The target is a cupin domain-containing protein from Halobacteria.

Target sequence: MTLGAPERPMEPPERLAVGDWDDPVNVEQAYDGIERRVLCTDGEVMMVHYTVEESAVFPEHEHDETRQTVYVVKGAVELFGDYQRRLEAGDSFLVGPGVRHGVRGAVEHTELVDTFSPPIEEYAEK

Starting binder sequence: QLTAEEAIDRFFEVAAERRERGPDDPEVKRKVREIRRLLLEAAATTENEQMRSVALSLVRQAQ

Structure prediction before any mutation:
Amino acid sequence: MTLGAPERPMEPPERLAVGDWDDPVNVEQAYDGIERRVLCTDGEVMMVHYTVEESAVFPEHEHDETRQTVYVVKGAVELFGDYQRRLEAGDSFLVGPGVRHGVRGAVEHTELVDTFSPPIEEYAEK
Amino acid sequence: QLTAEEAIDRFFEVAAERRERGPDDPEVKRKVREIRRLLLEAAATTENEQMRSVALSLVRQAQ
């Protein structure tokens, strides 16, 4: 591992996964104007990237057991449901099971990074 | 009359003001009543089902 190691593994070690942008676990249009890209997952946690067009709506919903985090990478969303607030780049929220939430794109182009624990298995299915 | 999108945007402006001034400010209370009415009107007239759904969700919270 240290001195005298002439070659490194060509693959990541166990319990480490790399999300390749060009080879995602899955890519789909989740809703009109909303693209979901599943970056990496390991059965415990799933990381997802979203693009959201202006006024595109991720409808109000809730999760049975999943906790979800959302980070606004770029742009802005209007969070609605059990709580309402406009969130801009750098803002985030965490939603636990049973809390109703949805988002609307507030500007022409928004990017989010989400995590889900446990994963939402349907998002990884092509 | 506002479009659903305009009423929704206005709601978030009012919500931000309410957070800053508090729910008991008389001007804030007036704006909340007004935005509730505008959201109901926009929901009744919009042809966009997604926007109607958002507007109605916000009306439930504008009480």

Every structure and binding effect described here came from computation, not from measurement.

## L58I

We begin in the binder's third helix, where L58 rested against the target's Q84. Next to the starting design, the L58I variant was predicted to bind better, and it became the current lead.

Isoleucine only grazed target F80 and Q84, but binder Q61 gained a contact with target D82. Binder R60 also approached the like-charged target R100. Perhaps the branched side chain let the helix settle differently, though the contacts offer no clear explanation.

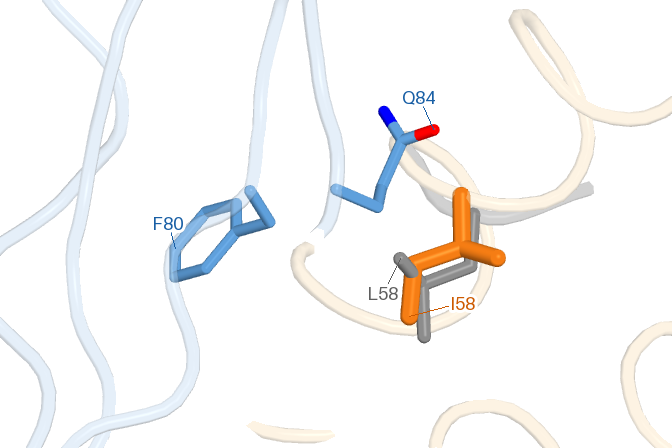
L58I beside target F80 and Q84, with the old side chain in gray, the new one in orange and target residues in blue. In every panel, a dashed line is a polar contact in that particular model; only those that persist from model to model count as bonds in the text.

## Q61S

One turn along, binder Q61 lay against target loop residues D82 and Q84. The prediction for Q61S was a probable improvement, and the substitution was kept.

Serine hydrogen-bonded to target Q84 and the backbone of G81 and D82, while binder R60 left target R100. A less flexible polar side chain may have suited this loop.

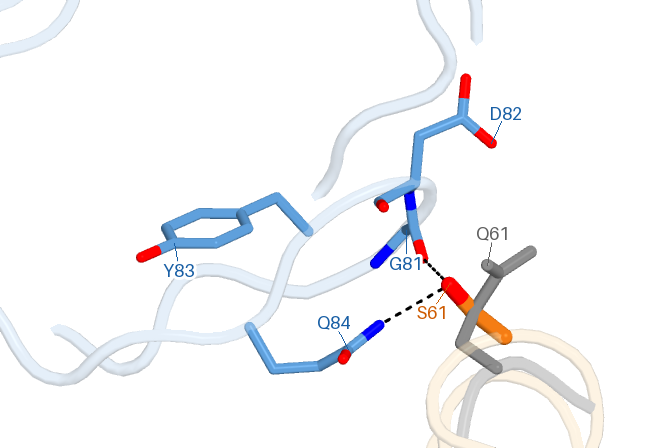
Q61S with target G81, D82, Y83 and Q84.

## Q50M/M51L/V54M

Earlier in that helix, Q50 touched target V57, M51 touched R104, and V54 touched V57 and F80. It seemed that Q50M/M51L/V54M left predicted affinity higher, so all three were carried forward.

M50 spread across target Y31, V57 and P59, M54 lay on F80 and R104, and L51 brushed S55, V57 and R104. Binder E5 replaced I8 against target R104. Flexible methionines plausibly covered this largely nonpolar patch better, but the credit belongs to the group.

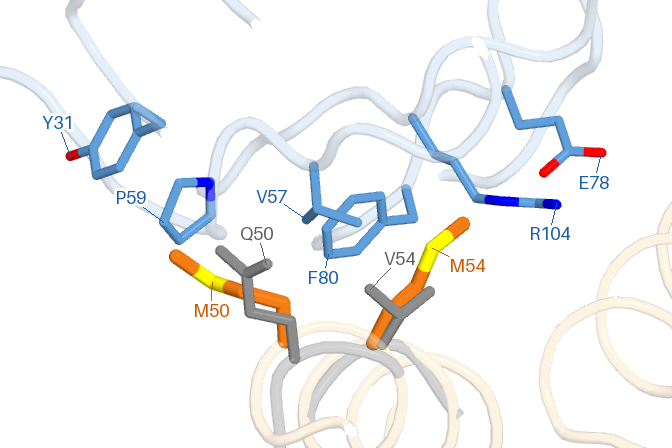
V54M and Q50M with target Y31, V57, P59, F80 and R104.

## F12Q/M54F/A62Q

Let's talk about F12Q/M54F/A62Q. In the first helix, F12 sat on target E78, Q84, R85 and R86. M54 met target F80 and R104, and A62, just past the third helix, skimmed Q84. The combination badly hurt predicted binding.

No reliable bound arrangement emerged. Losing the F12 ring is a reasonable suspect, but the three effects cannot be separated.

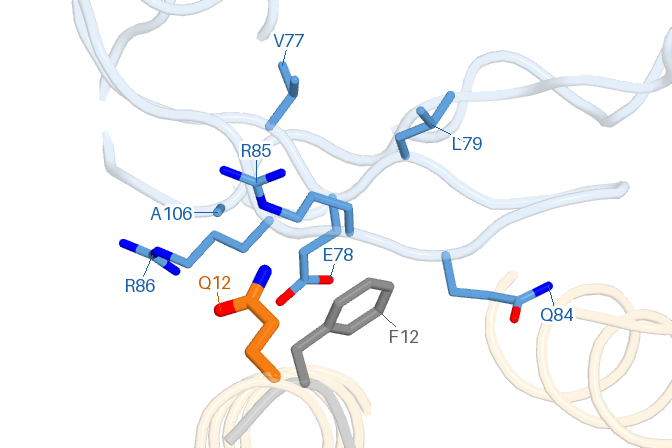
F12Q, laid onto the earlier design's pose, with target E78, Q84, R85 and R86.

## A62R

Binder A62, with its faint touch on target Q84, was then changed alone. The A62R variant's predicted binding fell short of the current lead's.

Arginine found no lasting partner, and binder S61 lost its hydrogen bond to the target's G81 backbone. The long side chain may have unsettled the end of the helix.

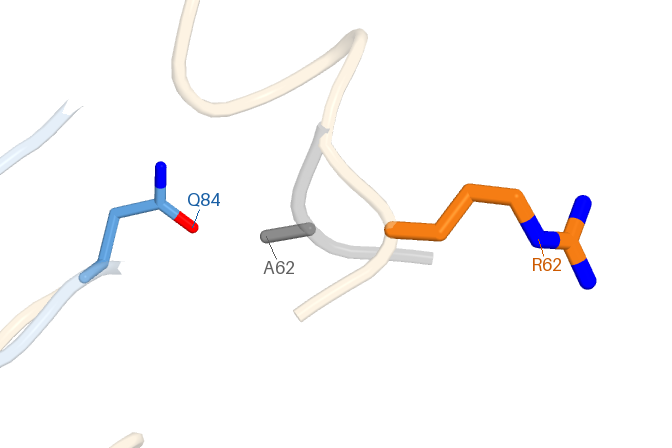
A62R near target Q84.

## R19T

In the first helix, R19 leaned on target R85, although both were positively charged. Next to the current lead, the R19T variant was predicted to bind worse.

Threonine made no consistent target contact, though binder I8 returned to target R104. Arginines can stack despite their charge, and that contact may have outweighed the repulsion.

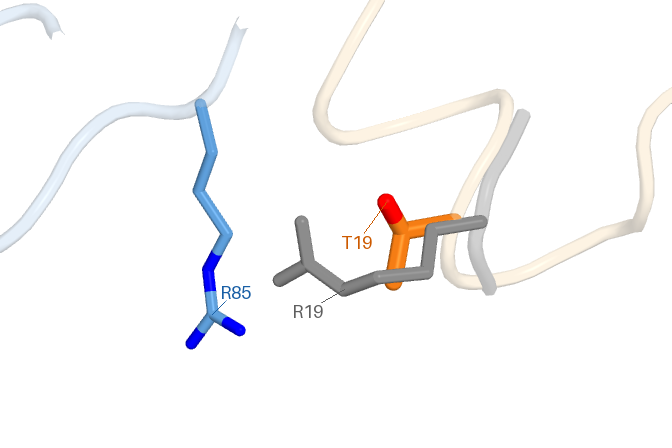
R19T near target R85.

## M54N

Binder M54 bridged target F80 and R104. For M54N, the computed verdict was a probable impairment, and a large one.

The binder had no dependable placement on the target. Asparagine is short and polar, so it presumably could not replace nonpolar packing against the F80 ring.

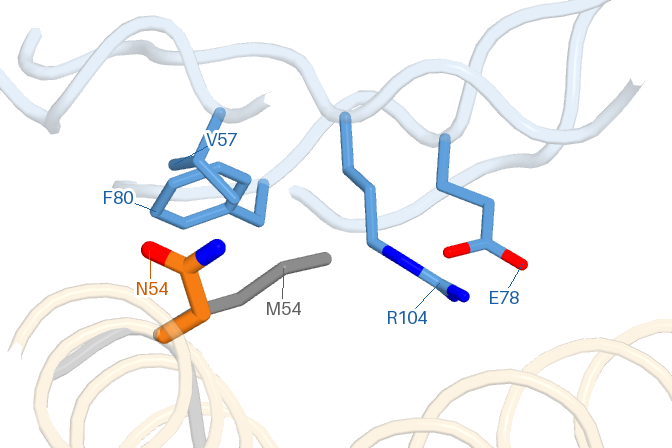
M54N, laid onto the earlier design's pose, with target V57, E78, F80 and R104.

## F11K/F12P/L51N

Binder F11 contacted target Q84, F12 covered E78, Q84, R85 and R86, and L51 lightly met S55, V57 and R104. F11K/F12P/L51N appeared to leave predicted affinity far lower.

The complex could not be modelled with confidence. Three hydrophobic side chains were replaced together, and proline tends to break helices, so several causes are possible.

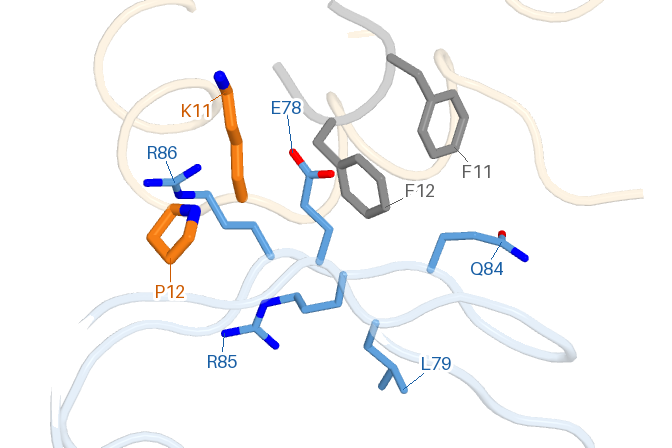
F12P and F11K, laid onto the earlier design's pose, with target E78, L79, Q84, R85 and R86.

## R19W

Let's return to binder R19, which lay along target R85, and consider R19W. It sharply weakened predicted binding.

Tryptophan can stack on arginine, but here it held no stable contact. Like threonine, it may have lacked the flexible reach needed to meet target R85.

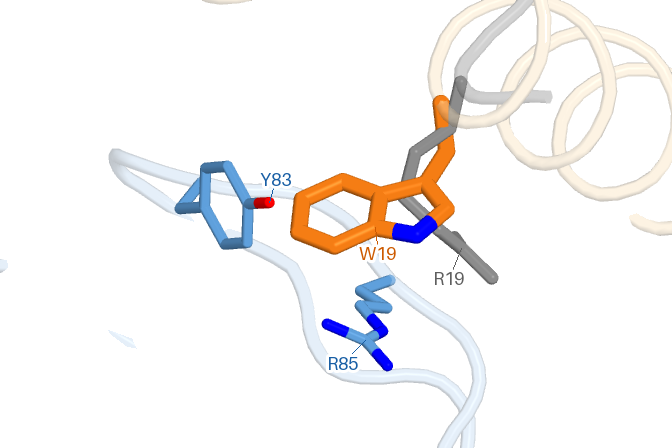
R19W near target Y83 and R85.

## I8W

Binder I8, in the first helix, only just reached target E78 and R104. In the predictions, the I8W variant's binding greatly underperformed the current lead's.

No convincing docked structure resulted. A light contact need not mean spare room, and the bulky ring may have crowded the interface.

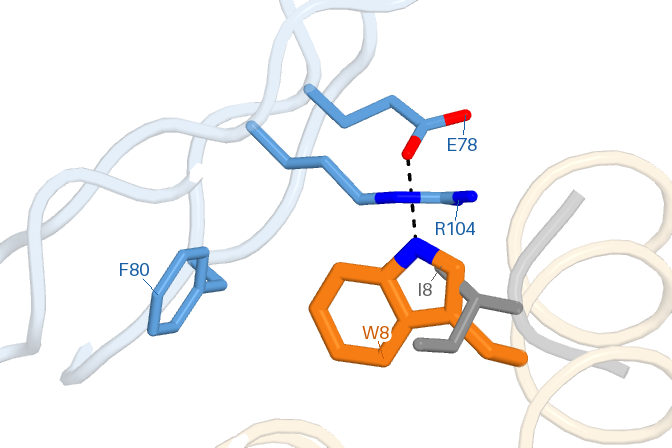
I8W with target E78, F80 and R104.

## E5D

Near the start of the first helix, E5 rested on target R104. Next to the current lead, the E5D variant was predicted to bind about equally well, and E5 stayed.

Aspartate formed a salt bridge with target R104 and a hydrogen bond to S55, and binder I8 packed against R104 again. Exposed polar bonds compete with water, which may be why they brought no clear gain.

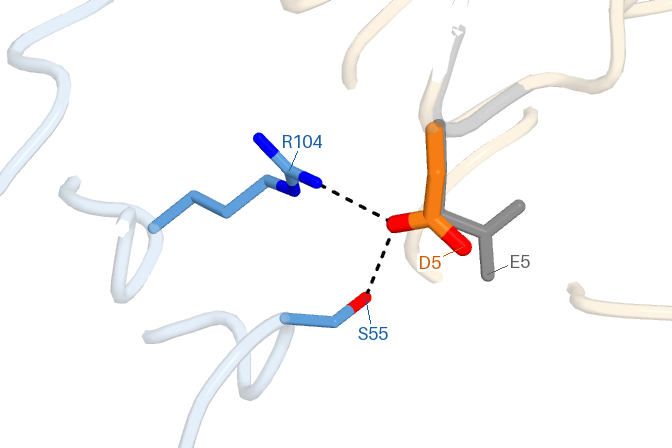
E5D with target S55 and R104.

## L51A

Binder L51 had only glancing contact with target S55, V57 and R104. L51A came out of the calculation as a probable impairment, and a severe one.

Alanine kept no regular contact, while binder I8 moved against target R104. Those small changes hardly explain the loss. Leucine may have filled space or supported the binder's own helix packing.

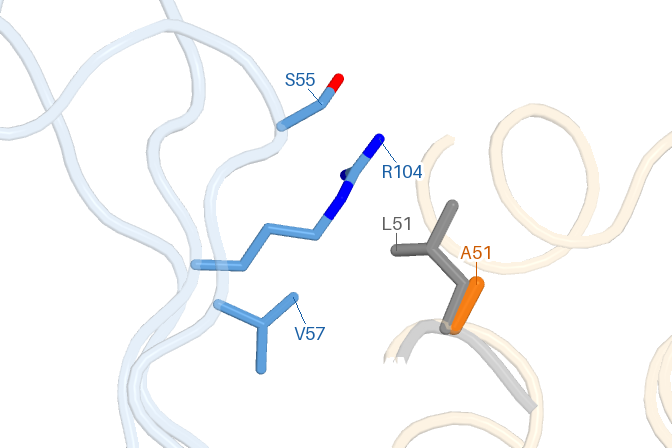
L51A with target S55, V57 and R104.

## S57Y

In the third helix, S57 hydrogen-bonded to target E60 and touched F80. S57Y seemed to leave computed affinity much lower.

Tyrosine lay against target E60 and G81 and hydrogen-bonded to R100, while binder R19 gained a bond to the target's Q84 backbone. Serine's E60 bond and F80 contact were gone, however, suggesting that a small hydroxyl side chain fitted this spot better.

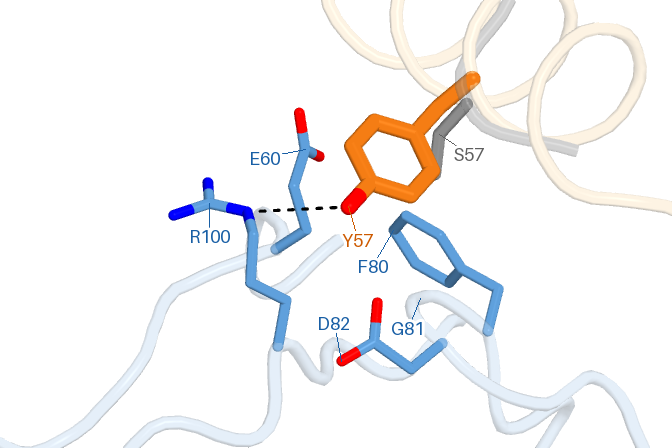
S57Y with target E60, F80, G81, D82 and R100.

## S61H

Now consider S61H. In the current lead, binder S61 hydrogen-bonded to target Q84 and the G81 backbone. The substitution left predicted binding essentially unchanged, and serine was retained.

Histidine simply rested on target G81, so serine's hydrogen bonds were apparently replaceable. Both residues are less flexible than the original glutamine, which might be their shared advantage.

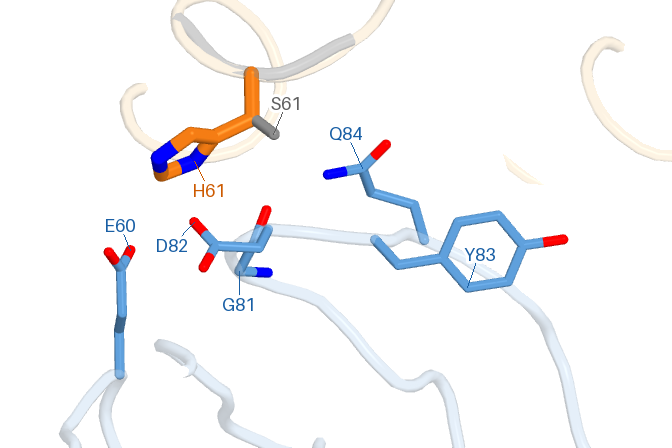
S61H with target E60, G81, D82, Y83 and Q84.

## M50I

Binder M50 spanned target Y31, V57 and P59. The M50I variant's modelled binding trailed the current lead's.

Isoleucine reached only V57, just as the original glutamine had. Binder E5 also lost target R104, and binder S57 lost target F80. The patch seemed to reward length and nonpolar character together.

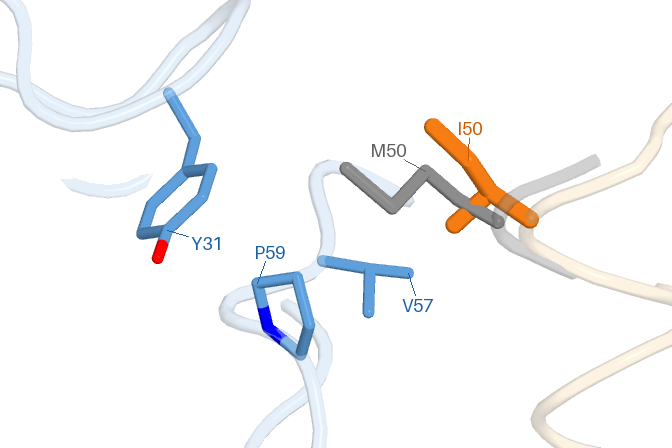
M50I with target Y31, V57 and P59.

## E5W/I58S/A62S

Binder E5 lay on target R104, I58 grazed F80 and Q84, and A62 grazed Q84. Next to the current lead, the E5W/I58S/A62S variant was predicted to bind far worse.

Its position on the target was uncertain. Added bulk at binder position 5 or lost hydrophobicity at 58 could be responsible, but none of these substitutions was tested alone.

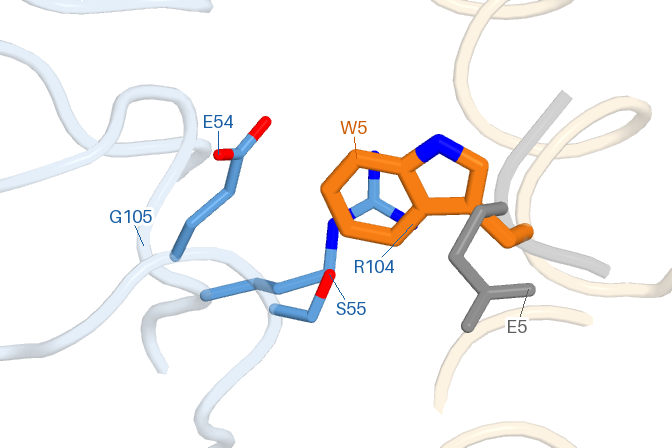
E5W with target E54, S55, R104 and G105.

## F12W

Binder F12 nestled against target E78, Q84, R85 and R86. For F12W, the prediction was a probable impairment, by a wide margin.

Tryptophan still touched E78, Q84 and R85, and added a hydrogen bond to E78, but it lost R86. Binder E5 left target R104, and binder R19 was no longer close to the charge of target R85. The larger ring may have nudged the first helix out of place.

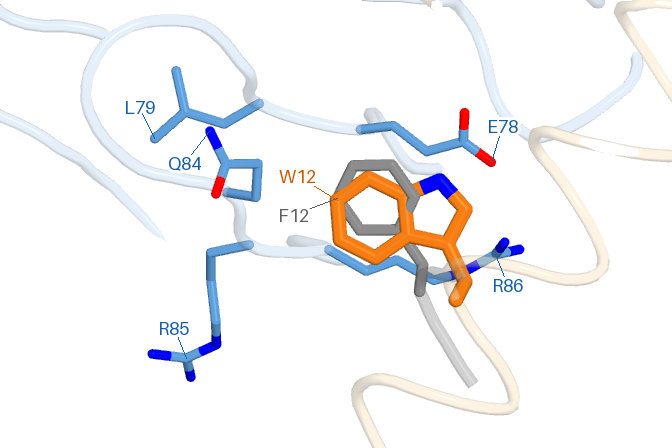
F12W with target E78, L79, Q84, R85 and R86.

## What this target wants

The best design overall carried Q50M/M51L/V54M/L58I/Q61S. It was predicted to bind far better than the starting design, with a confidently modelled interface.

Final binder sequence: QLTAEEAIDRFFEVAAERRERGPDDPEVKRKVREIRRLLLEAAATTENEMLRSMALSIVRSAQ

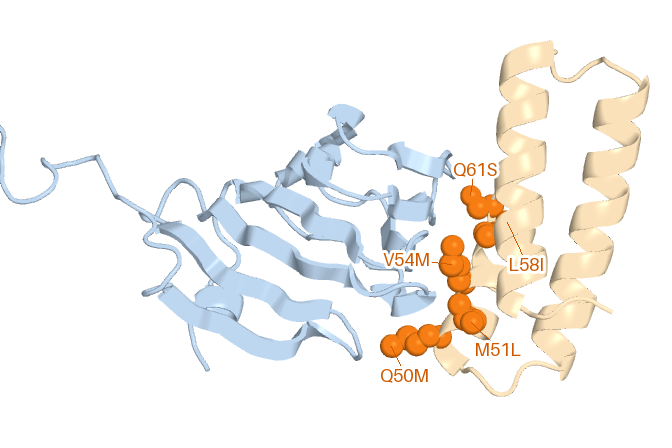
The whole final complex, with the target in pale blue, the binder in pale orange and side chains that differ from the start as orange spheres.

On the binder's first helix, the predictions favored phenylalanine at 12, lying over target E78 and Q84 through R86, and arginine at 19 against target R85. Either acidic residue served at 5, beside target R104. Binder D9 also formed a salt bridge with R104, and F11 touched target Q84, though neither was tested alone.

On the third helix, they favored long, flexible nonpolar side chains, with methionine at 50 over target Y31, V57 and P59, and at 54 over F80 and R104. Leucine at 51 and isoleucine at 58 were preferred despite their light contacts. Along the target's loops, serine suited binder position 57, facing E60, and serine or histidine suited 61, facing G81.

The predictions argued against tryptophan at binder positions 8, 12 and 19, tyrosine at 57 and arginine at 62. They also discouraged shortening the side chains at 19, 50 and 51, or putting a short polar one at 54. Overall, well-fitted nonpolar packing appeared to count for more than extra hydrogen bonds.